# A minibinder against RhoL

The target is the Ras-like GTP-binding protein RhoL from Pectinidae.

Target sequence: MVNASKPVSCTLVGDGMVGKTSIALSFIGKQAEENYVATVFENYAGGTSVAGEQYTVSIYDPAGKHDYASMRVCTYTDCEVILMCYNVSDRDSFDSIASFWLPEVRKFRGTKSTVILVATQTDTRNPDSDSSVSTEEGEKLAREINAGGYMETTTQNYDSVKTVFEKVVTCALKCRKKKKTLFKKISRR

Starting binder sequence: SNNSPLARRLAALMARFFKYNGLGKAVPDRVIARMIRKMTEEQQEKMVRALEELERVQDDPGNPERNRELLDAIDEILLDVLAQ

Co-folded model of the target and the binder:
């Protein structure tokens, strides 16, 4: 029997090959026996529980830097959380957060949506490699961009992936609470 | 205006366009209506023409350059609207 579940939405952004699709599929695949859905534009849905309440997380996985920016941007305006992903072994993907992805999100969304910075493939981190991005570098960038959170993930550890989507739910709820508070202040004037 | 025959035709075309591209849930009818309200009548006319032609040719493997031209035109208008 399927219980009523509360909707939450997020969009994955990041360079191609960072593994953002793999994170979504890992989260959904653990639930494949129940509610697996895949679309051409990679519109996935998965369930998670936060504070005893069941949520359905809709996950949009648009194209990377490809030609259809308007389609990508449409998901920014309708989703509550942006997951900005980079690969810890690909410094170019990390640099793209500040040089491309954050500017694009800010242009079309401003600071209204919560951004979560997500490091992927953390099992591949090699401190001897100049291409490798340290945890400290990721934490610093998250502070600089005023992210709502910083998450480190590998598909080799399902709990790390699950925690990302639990964070999506908590960030969405915080955003909803802020909107309610502002509405009350305007209405009482 | 959003209530014109042009706006209603455009809304139907845009709904099919986003659904074909897997964005039906992300871009529901209420979002489409909001986008159309931000378009000039000239933009609405250009969008209708581009979307109608795209539906005729998008599955034609012999003309991928035309598909790209139409998508580029659609993309330009949508980005302009979305930046507002």
């Amino acid at each position: 029997m399927v219980n009523a579940s509360k909707p939450v939405s997020c969009t994955l952004v990041g360079d191609g090959m960072v593994g953002k699709t793999s994170i979504a599929l890992s989260f959904i695949g653990k639930q494949a026996e129940e509610n697996y859905v895949a679309t051409v534009f990679e519109n996935y849905a998965g369930g998670t529980s936060v504070a005893g309440e069941q949520y359905t997380v809709s996950i949009y996985d648009p194209a990377g830097k490809h030609d259809y920016a308007s389609m990508r941007v449409c998901t920014y305006t309708d989703c509550e959380v942006i997951l900005m992903c980079y690969n810890v072994s690909d410094r170019d993907s990390f640099d793209s957060i500040a040089s491309f992805w954050l500017p694009e999100v800010r242009k079309f969304r401003g600071t209204k949506s919560t951004v979560i910075l997500v490091a992927t493939q953390t099992d591949t981190r090699n401190p001897d490699s100049d291409s490798s991005v340290s945890t400290e570098e990721g934490e610093k960038l998250a502070r600089e961009i005023n992210a709502g959170g910083y998450m480190e993930t590998t598909t080799q550890n399902y709990d790390s992936v699950k925690t990302v989507f639990e964070k999506v739910v908590t960030c969405a709820l915080k955003c909803r609470k802020k909107k309610k508070t502002l509405f009350k202040k305007i209405s009482r004037r | 205006s959003n209530n014109s025959p042009l706006a209603r035709r455009l809304a139907a075309l845009m709904a099919r366009f986003f659904k074909y591209n897997g964005l039906g849930k992300a871009v529901p009818d209420r979002v489409i209506a909001r986008m159309i309200r931000k378009m000039t009548e000239e933009q609405q006319e250009k969008m209708v023409r581009a979307l109608e032609e795209l539906e005729r040719v998008q599955d034609d493997p012999g003309n991928p350059e035309r598909n790209r031209e139409l998508l580029d035109a659609i993309d330009e208008i949508l980005l302009d609207v979305l930046a507002q």

All structures and changes in binding described here come from computer prediction, not from laboratory measurement.

## The binder's loop and the contact with target Tyr68

What happens when the binder takes both Gly22→Lys, in the loop after helix 1, and Arg34→Met, in helix 2?

Result: The mutant ranks higher and becomes the parent, the design on which further mutations are made. Gly22 only grazes target Phe41 and Asn43, whereas lysine lies against Phe41 and forms a salt bridge with target Glu42. Position 34 makes no lasting target contact with either side chain. The lysine offers the more visible explanation, but neither mutation is tested alone, so neither can take the credit.

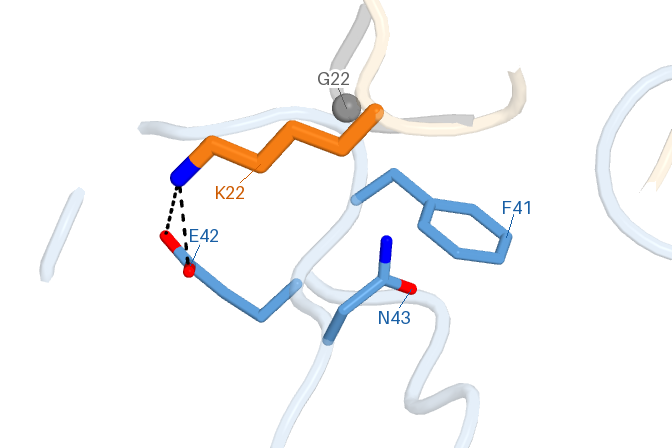
Gly22→Lys beside target Phe41, Glu42 and Asn43, with the old side chain gray, the new one orange and the target's residues blue. In every panel, a dashed line is a polar contact in that particular model; a bond that most other predictions lack is treated as absent in the text.

How does Leu71→Phe, in the binder's helix 4, compare with the parent?

Result: The two rank about level, and the parent is kept. Both leucine and phenylalanine rest against target Tyr68, so the aromatic ring appears to add little to a contact that leucine already supplies.

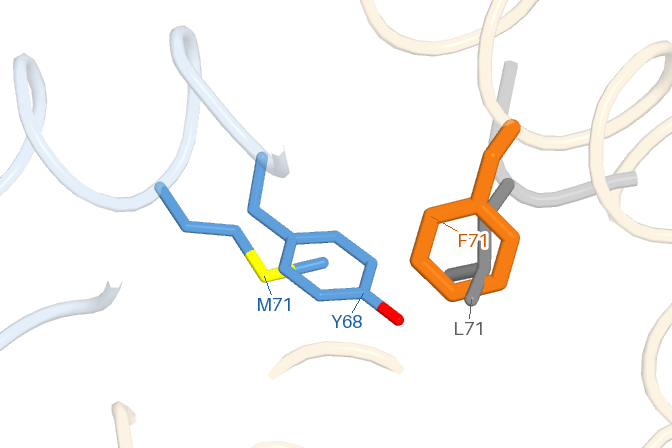
Binder Leu71→Phe with target Tyr68 and Met71.

What does Ala26→Ser do in the binder's loop?

Result: The calculation disfavors it, so alanine stays. Ala26 touches target Tyr60 and Asp78, and its backbone hydrogen-bonds to Tyr60. With serine the binder shifts, and position 26 merely brushes target Phe41. Binder Arg30 and Val31 gain contacts with target Asp78, but binder Phe18 leaves target Cys74, and Lys22 loses target Phe41 and Glu42. A polar hydroxyl may be poorly accommodated where the methyl group fits.

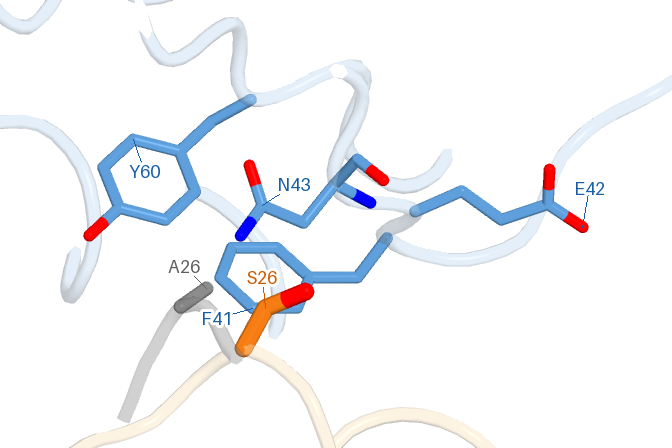
Ala26→Ser near target Phe41, Glu42 and Tyr60, with the old binder laid onto the new pose.

How does the binder fare with Leu71→Met in helix 4?

Result: This mutant is a better predicted binder and becomes the parent. Methionine meets target Tyr68 as leucine does, and the differences appear elsewhere. Binder Ala26 reaches target Thr75, Val31 reaches target Thr77, and Arg30 forms a salt bridge with target Asp78, while Lys22 gives up target Phe41 and Glu42. A flexible, unbranched chain may let the binder settle in a way that leucine and phenylalanine do not.

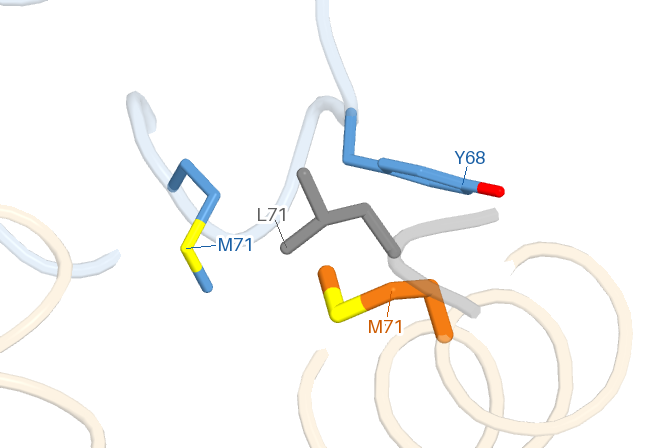
Binder Leu71→Met with target Tyr68 and Met71.

What follows from Leu23→Phe in the binder's loop?

Result: The mutant ranks far lower and is dropped. Either side chain contacts target Met71, but with phenylalanine, binder Ala26 loses target Tyr60 and Thr75, and binder Val31 loses target Thr77. The rigid ring probably props neighboring residues away from the surface even while keeping its own contact.

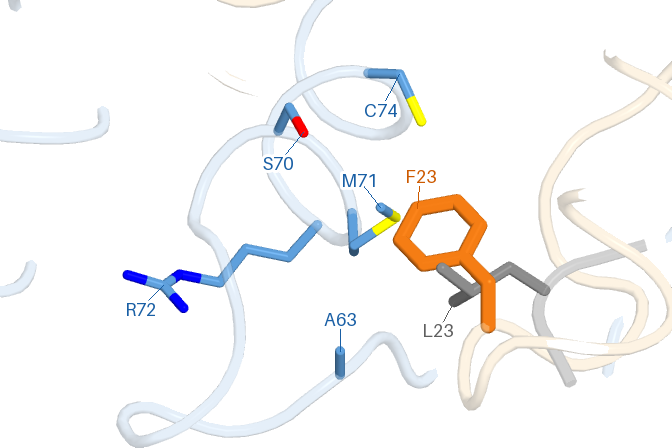
Leu23→Phe near target Ser70, Met71 and Cys74, with the old binder laid onto the new pose.

## Helix 4 and the surface from target Ser70 to Phe108

What is the effect of Ala83→Phe, near the end of the binder's helix 4?

Result: It is far inferior by the score. Ala83 sits against target Phe108 in the parent, while the mutant cannot be placed reliably on the target. Two aromatic rings can pair well given room, so a plausible reading is that this spot has space only for something small.

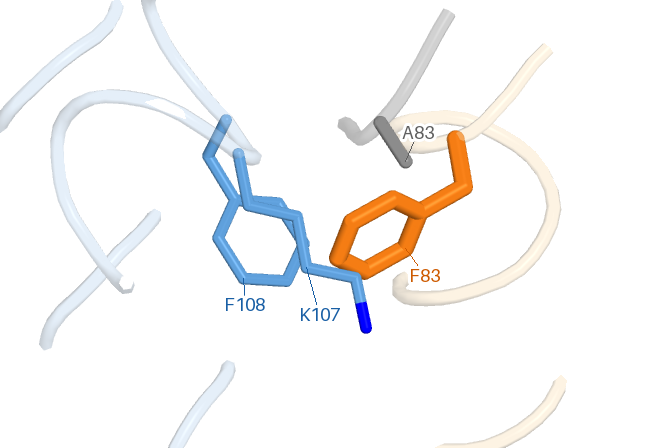
Ala83→Phe beside target Lys107 and Phe108, with the mutant laid onto the parent's pose.

Where does the binder rank with Asp75→Leu in the same helix?

Result: It falls far below the parent. Asp75 lies against target Tyr68 and hydrogen-bonds to both the backbone and the side chain of target Ser70. No dependable binding arrangement emerges for the mutant. Leucine is similar in size but its side chain cannot form hydrogen bonds, which suggests that these polar links help anchor the helix.

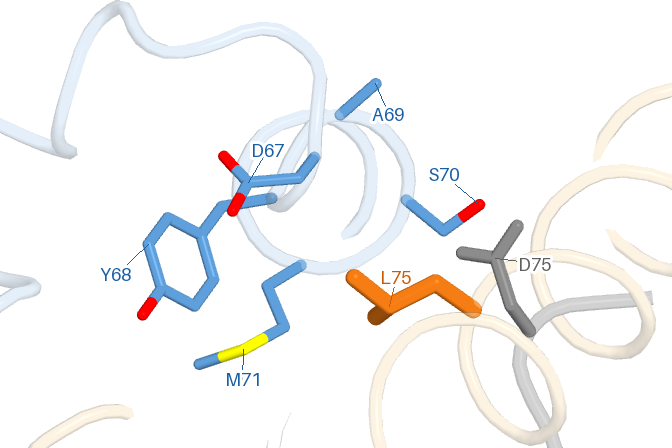
Asp75→Leu with target Tyr68, Ala69 and Ser70.

How does the calculation treat Leu82→Arg in the binder's helix 4?

Result: It strongly disfavors the mutant. Leu82 occupies a hydrophobic patch formed by target Val73, Cys74 and Phe108, and with arginine the binder's placement becomes uncertain. Burying a charge among nonpolar groups costs it its surrounding water without providing a partner, a likely reason for the drop.

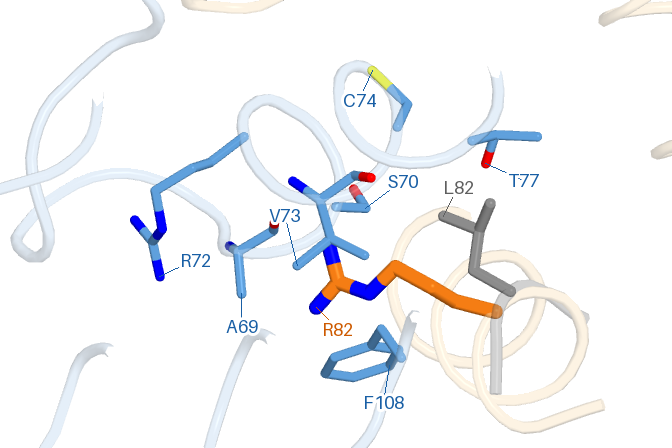
Leu82→Arg near target Val73, Cys74 and Phe108, with the mutant laid onto the parent's pose.

What about Leu78→Arg, one helical turn earlier in the binder?

Result: The mutant is a much poorer predicted binder. Leu78 rests against target Ser70, the same residue that binder Asp75 holds. The mutant's complex is too uncertain to read contacts from, but a long, charged side chain may crowd this closely fitted region.

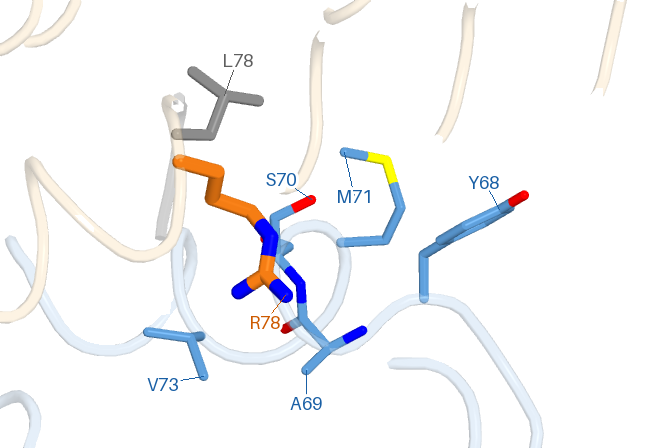
Leu78→Arg near target Ser70, Met71 and Val73, with the mutant laid onto the parent's pose.

What comes of pairing Pro28→Ala in the binder's loop with Leu82→Asn in helix 4?

Result: The pair ranks far lower, leaving the parent in place. Pro28 only skims target Asp78, whereas Leu82 engages target Val73, Cys74 and Phe108. The mutant has no well-defined position on the target. Polar asparagine on that hydrophobic patch is the likelier cause, given the arginine result, although removing proline could also loosen the loop.

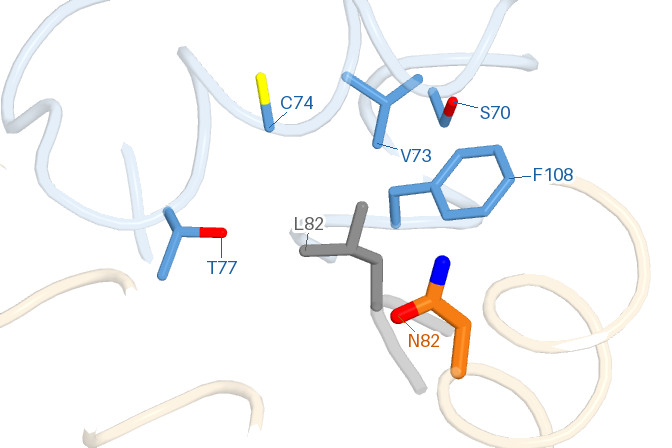
Leu82→Asn near target Val73, Cys74 and Phe108, with the mutant laid onto the parent's pose.

## The polar contacts and the loop

How does the binder respond to Arg30→Tyr in helix 2 together with Asp72→Phe in helix 4?

Result: Its rank is essentially unchanged, and neither mutation is kept. At position 30, a salt bridge with target Asp78 becomes a hydrogen bond. At position 72, a hydrogen bond to target Tyr68 gives way to a glancing touch. Binder Asp75 gains a hydrogen bond to the backbone of target Ala69, and binder Val31 loses contact with target Asp78. Both positions may be tolerant, or their effects may cancel.

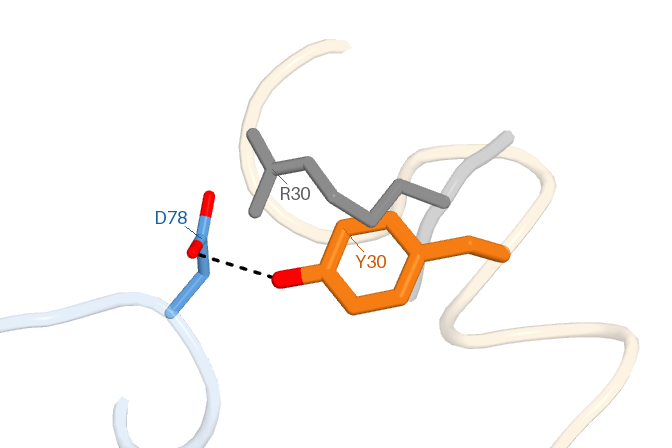
Arg30→Tyr with target Asp78.

What does the charge reversal Lys25→Asp do in the binder's loop?

Result: The calculation has no clear preference, so lysine remains. Lys25 contacts target Asn43, while aspartate touches target Phe41 and hydrogen-bonds to the backbone of target Glu42. It also brings its negative charge close to that of Glu42, and binder Val31 loses target Asp78. Repulsion may offset the new bond.

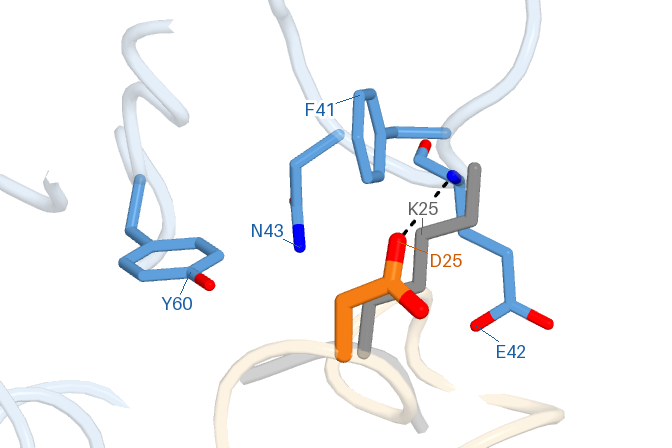
Lys25→Asp with target Phe41, Glu42, Asn43 and Tyr60.

How does Ala26→Phe, in the same loop, compare with the parent?

Result: By the score it is greatly inferior. Binder Ala26 fits against target Tyr60 and Thr75, and the mutant yields no trustworthy model of the complex. The ring is probably too large. Together with the serine result, this suggests a site suited to something both small and nonpolar.

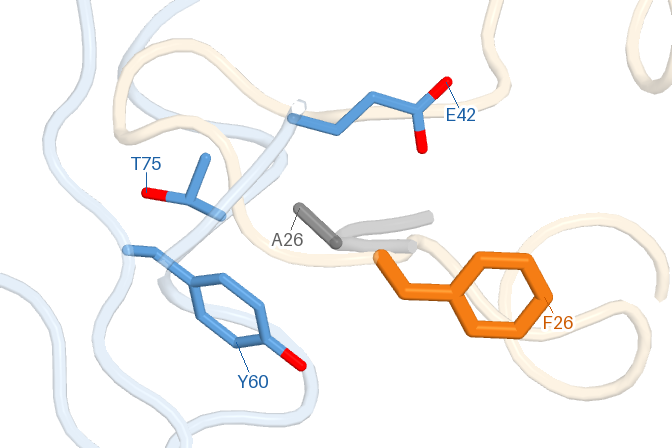
Ala26→Phe near target Glu42, Tyr60 and Thr75, with the mutant laid onto the parent's pose.

What is the outcome of Lys22→His in the binder's loop?

Result: The mutant ranks lower and is set aside. In this parent, Lys22 makes only faint contact with target Thr39 and Glu42. Histidine instead lies against target Met71 and hydrogen-bonds to its backbone. Binder Pro28 gains target Phe41, but Leu23 loses target Met71 and Ala26 loses target Tyr60 and Thr75. The new interactions seem to displace more valuable ones.

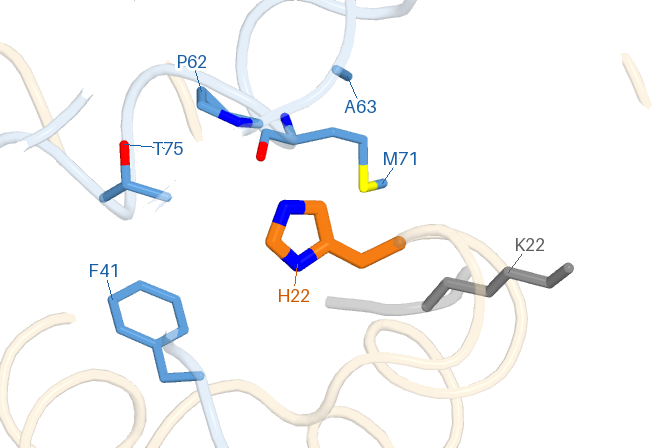
Lys22→His near target Phe41, Met71 and Thr75, with the old binder laid onto the new pose.

## Helix 3 and the target-facing side of helix 4

What happens with Val57→Thr in the binder's helix 3?

Result: The calculation favors this mutant, which becomes the parent. Neither valine nor its similarly shaped, more polar replacement makes a persistent target contact, and the only contact change is that binder Val31 loses target Asp78. The contacts do not explain the gain.

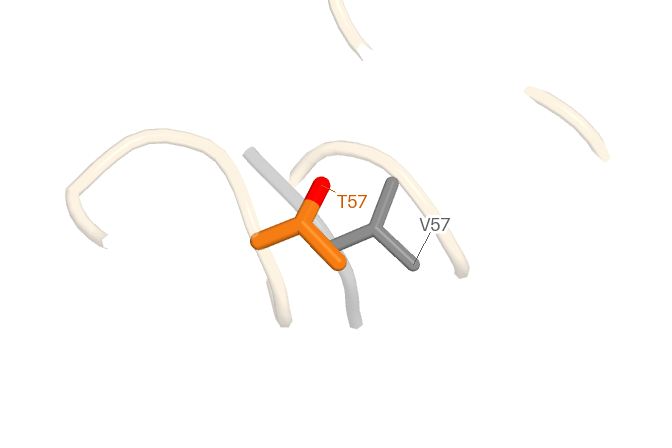
Val57→Thr, with no target residue close enough to be drawn.

Where does Leu79→Tyr, in helix 4, leave the binder?

Result: It is a poorer predicted binder, so leucine stays. Leu79 touches target Ala69, Ser70, Val73 and Phe108, and tyrosine keeps all but Val73. Binder Asp75 gains a hydrogen bond to the backbone of target Ala69, and Leu82 gains target Ser70. In the loop, however, Gly24 and Lys25 lose their backbone hydrogen bonds to target Glu42, and Ala26 trades target Thr75 for Asp78. The larger ring may tilt the binder at the loop's expense.

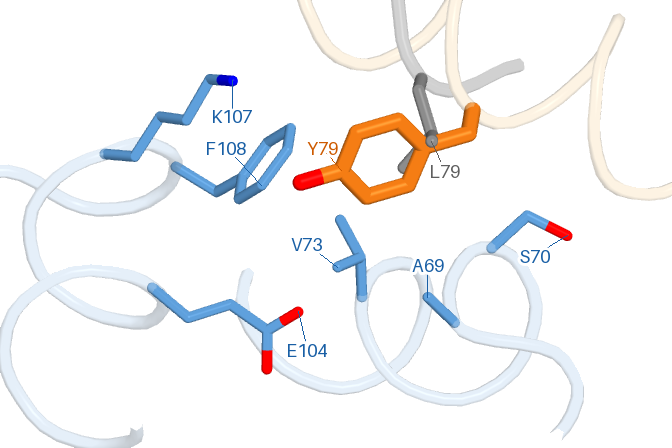
Leu79→Tyr with target Ala69, Ser70, Val73 and Phe108.

## The whole interface

The best design carries Gly22→Lys, Arg34→Met, Val57→Thr and Leu71→Met. It ranks far higher than the starting binder, and its interface is predicted with confidence.

Final binder sequence: SNNSPLARRLAALMARFFKYNKLGKAVPDRVIAMMIRKMTEEQQEKMVRALEELERTQDDPGNPERNRELMDAIDEILLDVLAQ

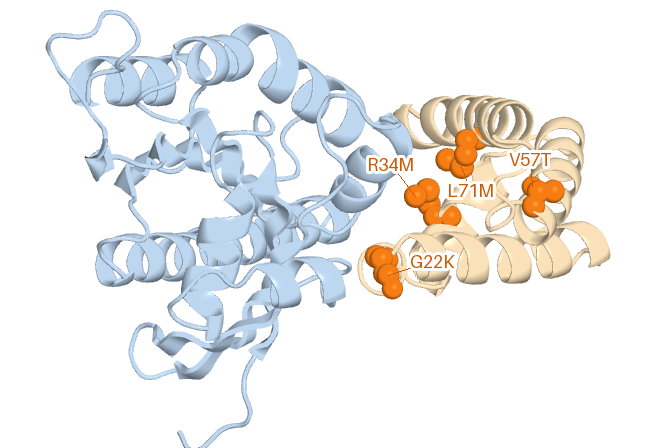
The final complex, with the target pale blue, the binder pale orange and the side chains that differ from the start shown as orange spheres.

The predictions favor a binder that holds RhoL with both helix 4 and the loop after helix 1. On the helix, they favor aspartate at position 75 to hydrogen-bond with target Ser70, and leucines at 78, 79 and 82 to cover the surface formed by target Ala69, Ser70, Val73, Cys74 and Phe108. A small alanine suits position 83, and flexible methionine is preferred to leucine or phenylalanine at 71, beside target Tyr68.

In the loop, they favor leucine at 23 against target Met71 and Cys74, a patch also covered by binder Phe17, Phe18, Asn21 and Val27, which are untested. Alanine at 26 fits against target Tyr60 and Thr75, while the backbone at 24 and 25 bonds to target Glu42. Lysine is preferred to histidine at 22, although its salt bridge does not persist. Position 25 appears more tolerant, as may 30 and 72, which are changed only together.

The changes to avoid, by these predictions, are aromatic rings at binder positions 23, 26, 79 and 83, serine at 26, arginine at 78, charged and probably other polar side chains at 82, and a nonpolar replacement for Asp75.